# Reshaping a minibinder for a Streptomyces protein

The target was a peptidoglycan-binding domain-containing protein from Streptomyces.

Target sequence: MPTAPTADSVGSAQPGESQTVTGPVLRRGDKGPEVAELQQRLRQLSFYTHDITGNFNIQVENSVRSYQSARGISAEPGVYDAATRRSLESETSETSEPD

Starting minibinder: LSERDVRRIVREVERIVRAGSPRAGELVARHLRRNLRGSYAEQMAAINRTLDALNDLMEEAEAAGDAGFARRVDQSAEAVFAVYDEVLEAEANN

Backbone model:
């Protein structure tokens, strides 16, 4: 009975990174670094054109609504939920907050 | 919609919000529904200008610590977003 060589897993590549995207739901009135990251990612795509403030204001809500509409995301309009986050993070990169 | 028309729309929205009515949102929405016209792109541009003006008013209200003013701006922004959704829905049904 032939002994099949055990395929060593030596050097087997892990998948690069998880496809799981998690984070808080953000909405108008929220503040903090997660909002600043949202602003940065929306600005990468030119959906948000104002300063990175960390404040989820009327301009951020408008940008989220515009993004959701442009991508056909079925979510509560203007609310940065898991589905919207998944989509936005898939086409943008995390950046530092200079300035 | 001409630039002059958009300025008039935005100025009236600002006046409504500053007037202090508890119905500011309803009045803002009515004003927009009566005065928005033209192409989808023109209407959305006017809506975006209106939202920018409301954002400036919110900053003013927060700097003043004026909770009533902030609430009226918030109520008015919700009303403008409702009109936004109506314009979007009308375009989708063409």

All structures and changes in binding described here were computed predictions, not measurements.

## Helix 4 opposite the target's Asn62

The first mutant put aspartate in place of the binder's Phe81, a helix 4 residue that lay against the target's Ile58, Glu61, Asn62 and Arg65. Predicted binding was far weaker, and no reliable complex emerged. Trading a broad ring for a small acid probably removed packing and brought negative charge close to the target's Glu61.

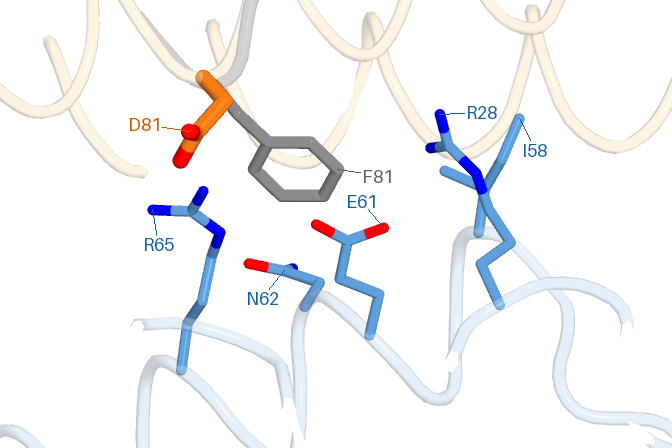
Aspartate (orange) in place of Phe81 (gray), overlaid on the starting pose, with target residues Arg28, Ile58, Glu61, Asn62 and Arg65 in blue. Dashes in these pictures mark polar contacts in a single prediction; a bond that most other predictions lack is treated as absent in the text.

Next came lysine in place of Tyr84, which only grazed the target's Asn62, Arg65 and Ser66. This mutant was predicted to bind far better. The lysine hydrogen-bonded to Asn62 and Ser66, suggesting that its flexible chain reached partners the ring could not. It became the parent, the best design so far and the basis for further mutants.

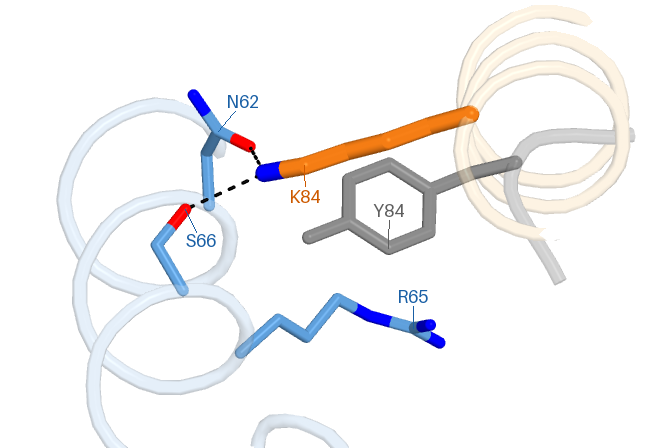
Lysine in place of Tyr84, with the target's Asn62, Arg65 and Ser66.

## The surface around the target's Ile58

On helix 3, phenylalanine went in place of Leu51, which rested on the target's Ile58 and Asn62. The result was a predicted loss. The ring kept both contacts, but the binder's Asp52 lost a hydrogen bond to the target's His50, perhaps because the extra bulk shifted the helix.

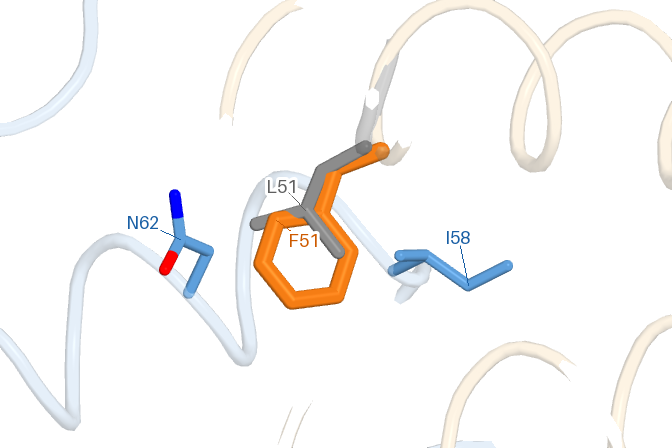
Phenylalanine in place of Leu51, beside the target's Ile58 and Asn62.

Arginine in place of that same Leu51 was predicted to destabilize the complex severely. The binder could not be placed with confidence, and a long, charged side chain was probably a poor partner for the target's nonpolar Ile58.

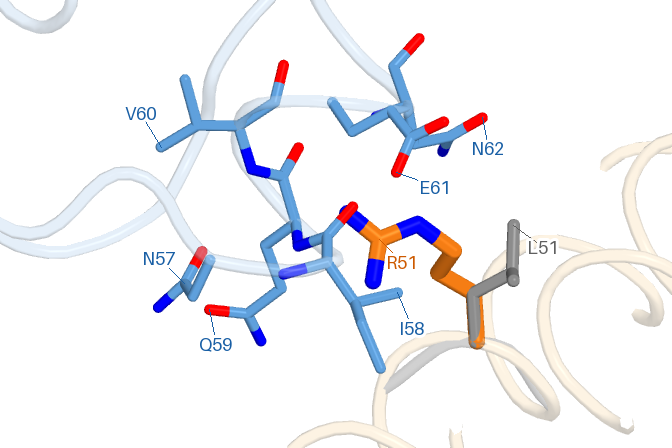
Arginine in place of Leu51, overlaid on the parent's pose, with target residues Asn57 through Asn62.

Another mutant had leucine in place of Phe81, which in this parent touched the target's Glu61, Asn62 and Arg65. It was predicted to bind much worse. Leucine reached the same residues, but the binder's Asn55 lost contact with the target's Gln59, which gained a backbone hydrogen bond with the binder's Asn48. Hydrophobicity alone seemed insufficient without the ring's size or flat shape.

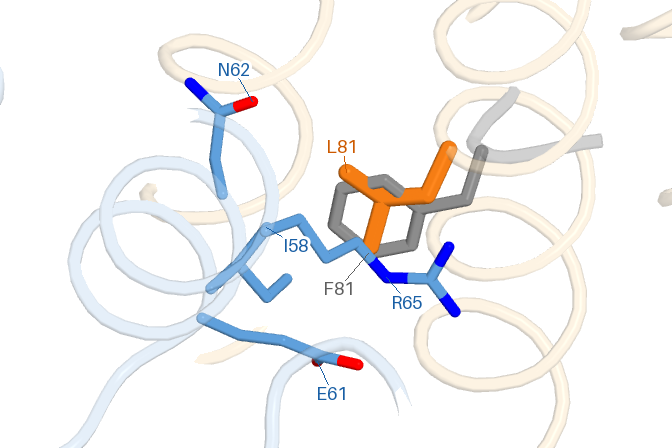
Leucine in place of Phe81, with the target's Ile58, Glu61, Asn62 and Arg65.

## Toward the ends of helix 4

Threonine was tried in place of Asp74, which formed a salt bridge with the target's Arg28. Predicted binding hardly moved. Threonine only brushed the arginine, so the bridge apparently contributed little, and the parent kept its aspartate.

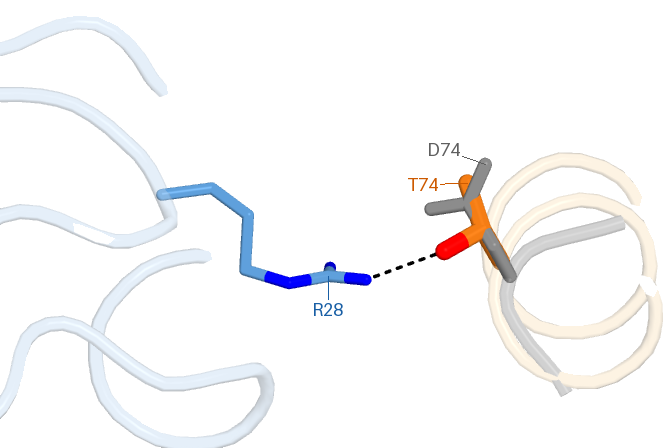
Threonine in place of Asp74, near the target's Arg28.

Farther along, glutamine went in place of Leu88, which skimmed the target's Ser69. The replacement was expected neither to help nor to hurt. Glutamine's contact was just as faint, probably too marginal for its polarity to matter.

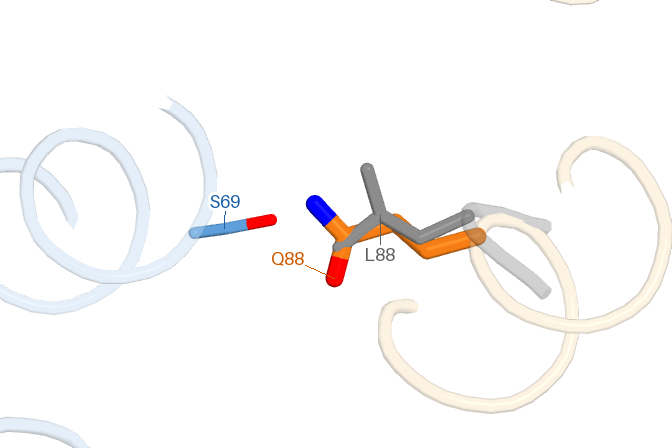
Glutamine in place of Leu88, near the target's Ser69.

## The target's stretch from His50 to Gln59

Back on helix 3, aspartate went in place of Asn55. The asparagine sat against the target's Asn57, Ile58 and Gln59, hydrogen-bonding to Gln59 and the backbone of Ile58. Predicted binding was stronger, and this mutant, retaining Lys84, became the parent.

The aspartate hydrogen-bonded to the target's Asn57 and to the backbones of both Ile58 and Gln59. Those two residues begin a helix, where exposed backbone NH groups tend to welcome a negative charge, a likely reason for the gain. Elsewhere, the binder's Asn48 switched its hydrogen bonding from the target's Asn62 to Gln59, and the binder's Phe81 regained contact with Ile58.

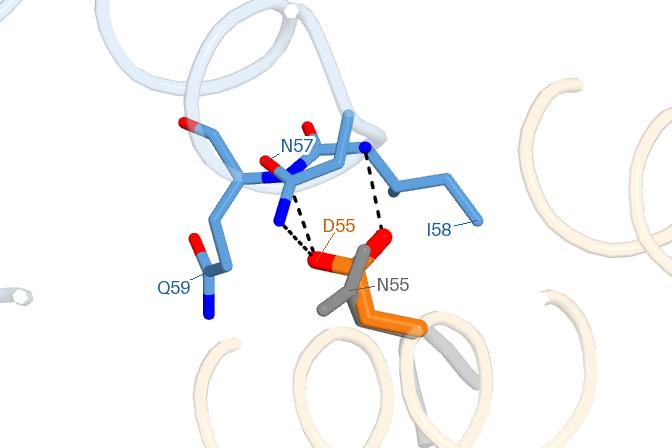
Aspartate in place of Asn55, with the target's Asn57, Ile58 and Gln59.

The next mutant carried glutamate in place of Ala77, whose methyl group met the target's Ile58 from helix 4. The predicted loss was large, with no dependable binding arrangement. There was probably little room for a longer, charged group against that nonpolar side chain.

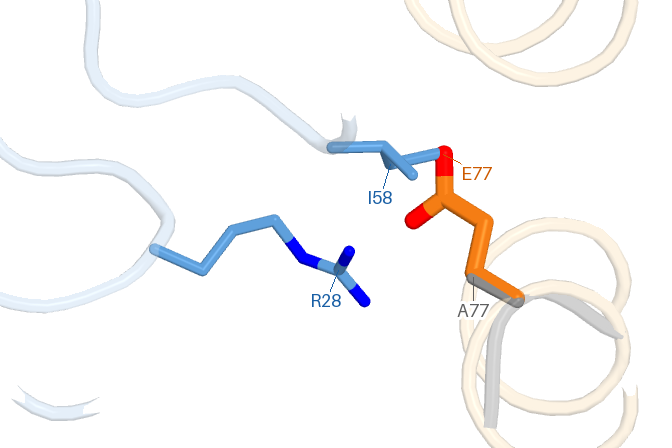
Glutamate in place of Ala77, overlaid on the parent's pose, with the target's Arg28 and Ile58.

Tryptophan then went in place of Asp55, the hydrogen-bonding partner of the target's Asn57 and nearby backbone. This was expected to hurt badly, and the model found no convincing fit. The bulky ring presumably crowded the helix tip and could not accept the same hydrogen bonds.

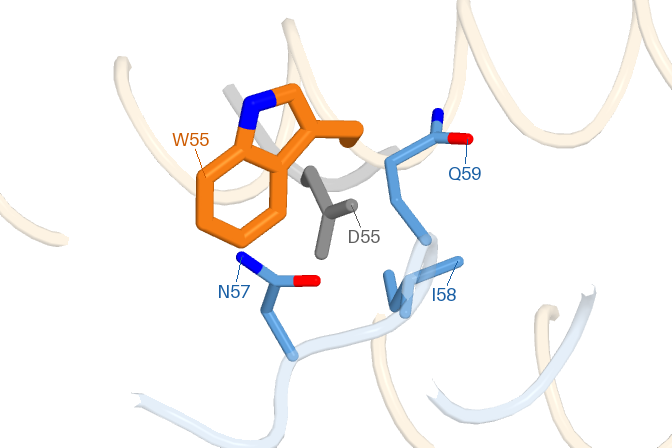
Tryptophan in place of Asp55, with the target's Asn57, Ile58 and Gln59.

One turn away, tyrosine was tried in place of Asp52, which hydrogen-bonded to the target's His50 and Gln59. Predicted binding was much weaker. The ring leaned on both residues but made neither bond, and Gln59 traded its bonds with the binder's Asn48 for new ones with Leu51 and Asp55. Packing apparently could not substitute for the original polar network.

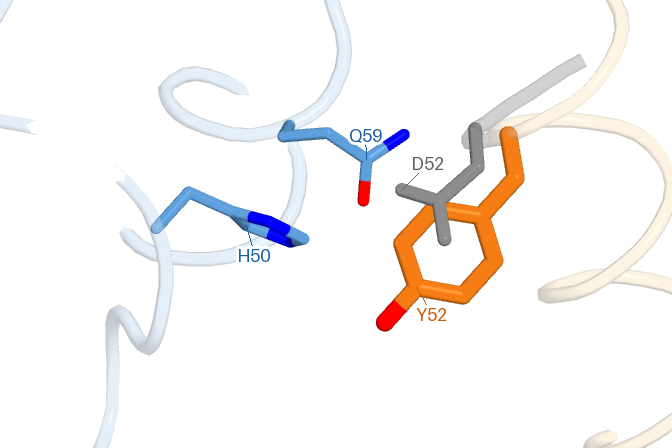
Tyrosine in place of Asp52, beside the target's His50 and Gln59.

## Across the face of helices 3 and 4

On helix 4, tryptophan went in place of Asp85, the salt-bridge partner of the target's Arg65. The mutant was predicted to bind about as well as the parent and was not kept. The bridge vanished and the ring merely grazed the target's Ser69, suggesting that this charge pair was dispensable too.

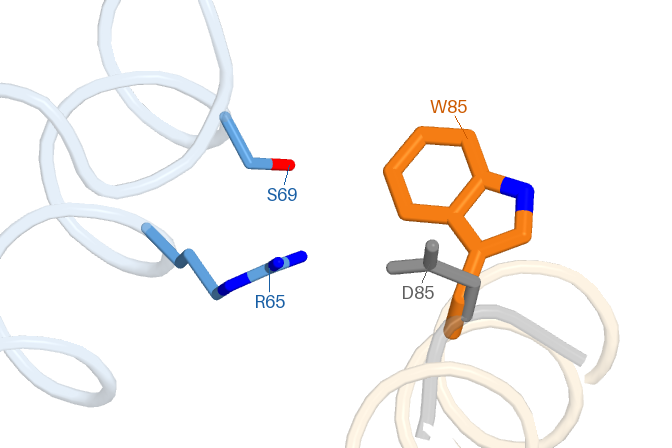
Tryptophan in place of Asp85, with the target's Arg65 and Ser69.

Threonine in place of Leu51, still lying against the target's Ile58 and Asn62, was predicted to destabilize the complex. It kept those contacts and hydrogen-bonded to the target's Gln59, while the binder's Asn48 moved a bond from Gln59 to Asn62. Partly burying a hydroxyl may have cost more than the new bond returned.

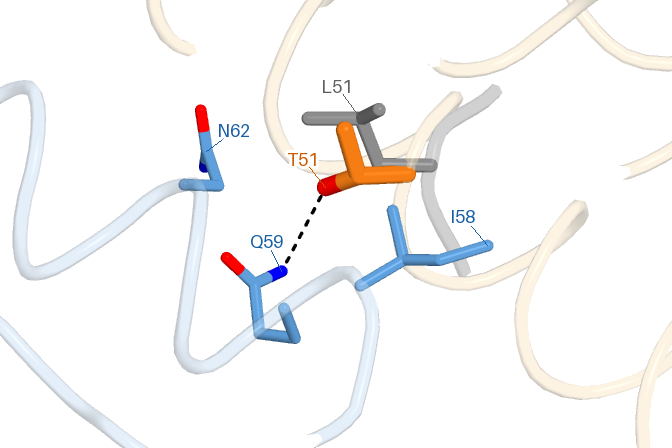
Threonine in place of Leu51, with the target's Ile58, Gln59 and Asn62.

Isoleucine followed in place of Leu54, a helix 3 residue that scarcely reached the target's Ile58. This mutant was predicted to bind worse. Its own contact stayed slight, but the binder's Leu51 came away from Ile58, so branching nearer the backbone may have disturbed neighboring packing.

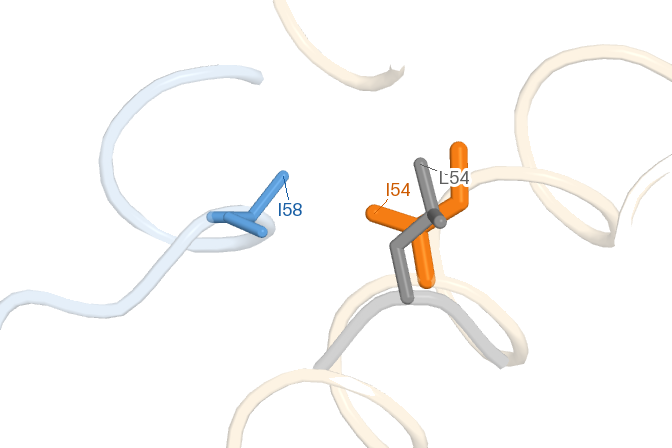
Isoleucine in place of Leu54, near the target's Ile58.

With methionine in place of Leu88, on the fringe of the target's Ser69, predicted binding was essentially unchanged. Methionine also made only glancing contact, consistent with a peripheral position.

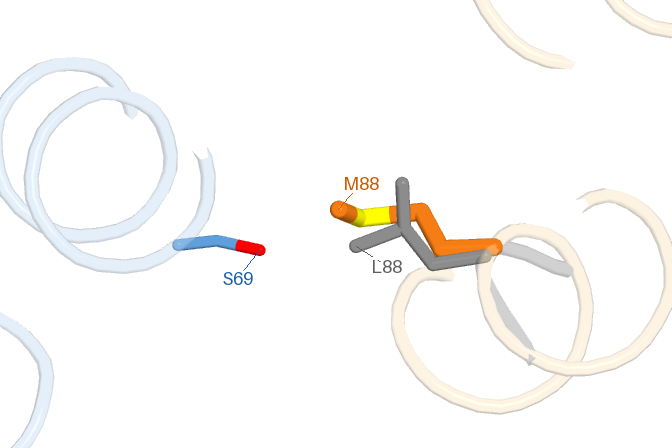
Methionine in place of Leu88, near the target's Ser69.

## Facing the target's His50, Gln59 and Asn62

Arginine was put in place of Asp52, which linked the target's His50 and Gln59. A large predicted loss followed. Arginine bonded to His50 alone, and the binder's Asn48 also lost its bonds to Gln59. The longer side chain probably no longer fitted the network.

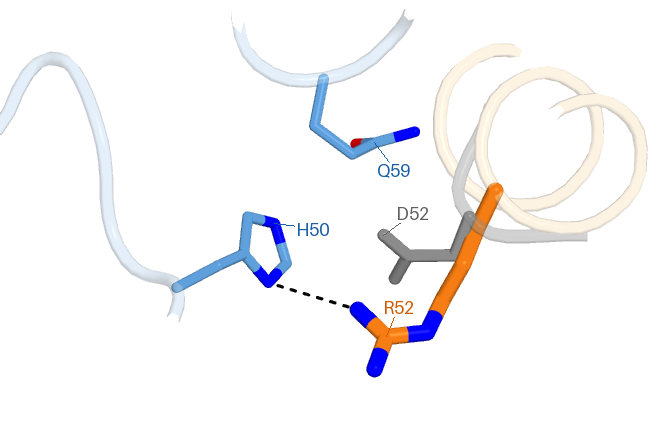
Arginine in place of Asp52, beside the target's His50 and Gln59.

Arginine also went in place of Lys84, which hydrogen-bonded to the target's Asn62 and Ser66. Predicted binding held steady, so lysine stayed. Arginine bonded to the same partners, suggesting that either long, positively charged donor could serve.

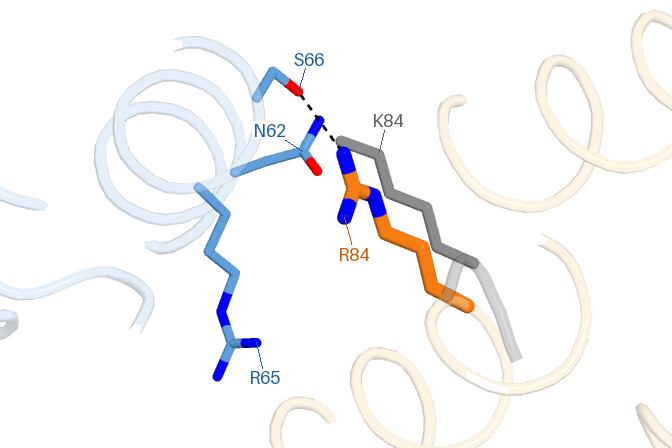
Arginine in place of Lys84, with the target's Asn62, Arg65 and Ser66.

Valine in place of Leu51, against the target's Ile58 and Asn62, brought no clear predicted gain or loss. It kept both contacts and added the target's Gln59, while the binder's Asn48 shifted a bond as it had with threonine. Since valine resembles threonine in shape, nonpolar character seemed to matter more than leucine's full length.

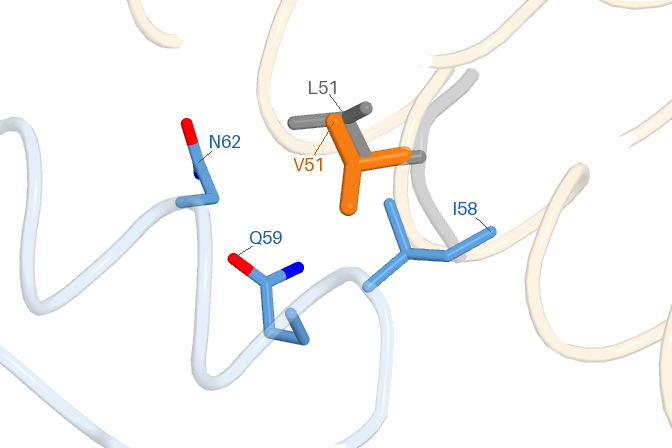
Valine in place of Leu51, with the target's Ile58, Gln59 and Asn62.

Glutamate was tried in place of Asp52, lengthening the acid that bonded to the target's His50 and Gln59. The mutant was predicted to bind far worse. Glutamate hardly touched either residue, and the binder's Asn48 left Gln59 for the target's Asn62. With charge preserved, the loss pointed to aspartate's precise reach.

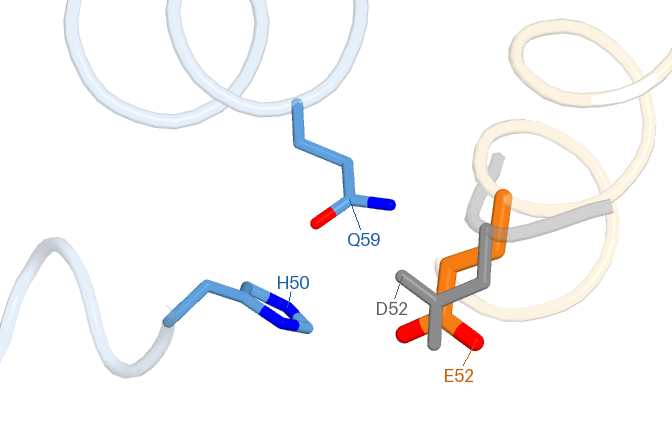
Glutamate in place of Asp52, beside the target's His50 and Gln59.

## The whole interface

The best design carried lysine in place of Tyr84 and aspartate in place of Asn55. It had a confidently modelled interface and was predicted to bind far better than the starting minibinder.

Final sequence: LSERDVRRIVREVERIVRAGSPRAGELVARHLRRNLRGSYAEQMAAINRTLDALDDLMEEAEAAGDAGFARRVDQSAEAVFAVKDEVLEAEANN

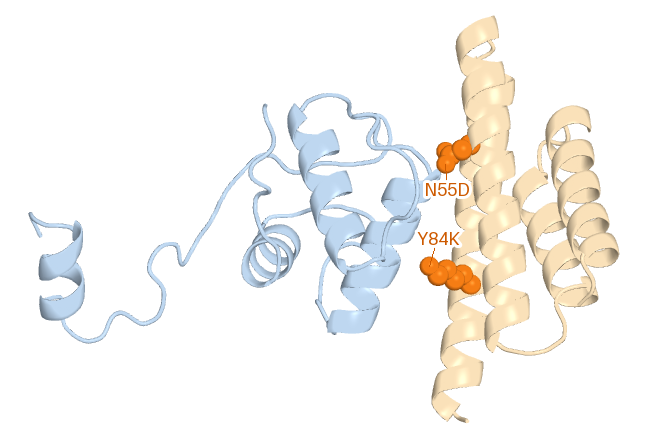
The final complex, with the target in pale blue, the binder in pale orange and its replaced side chains as orange spheres.

The predictions favored a binder that combined close packing around the target's Ile58 with well-placed hydrogen bonds. On helix 3, they favored aspartate at position 52 for the target's His50 and Gln59, aspartate at 55 for the target's helix tip, and a modest nonpolar side chain, leucine or valine, at 51. Leucine fared better than isoleucine at 54. On helix 4, they favored a small alanine at 77, phenylalanine at 81, and lysine or arginine at 84 to reach the target's Asn62 and Ser66.

Binder positions 74, 85 and 88 tolerated the replacements tried, even when a salt bridge was lost. The predictions argued against putting charge at 51, 77 or 81, adding bulk at 51 or 55, placing a hydroxyl at 51, removing the ring at 81, or lengthening the side chain at 52 by even one carbon.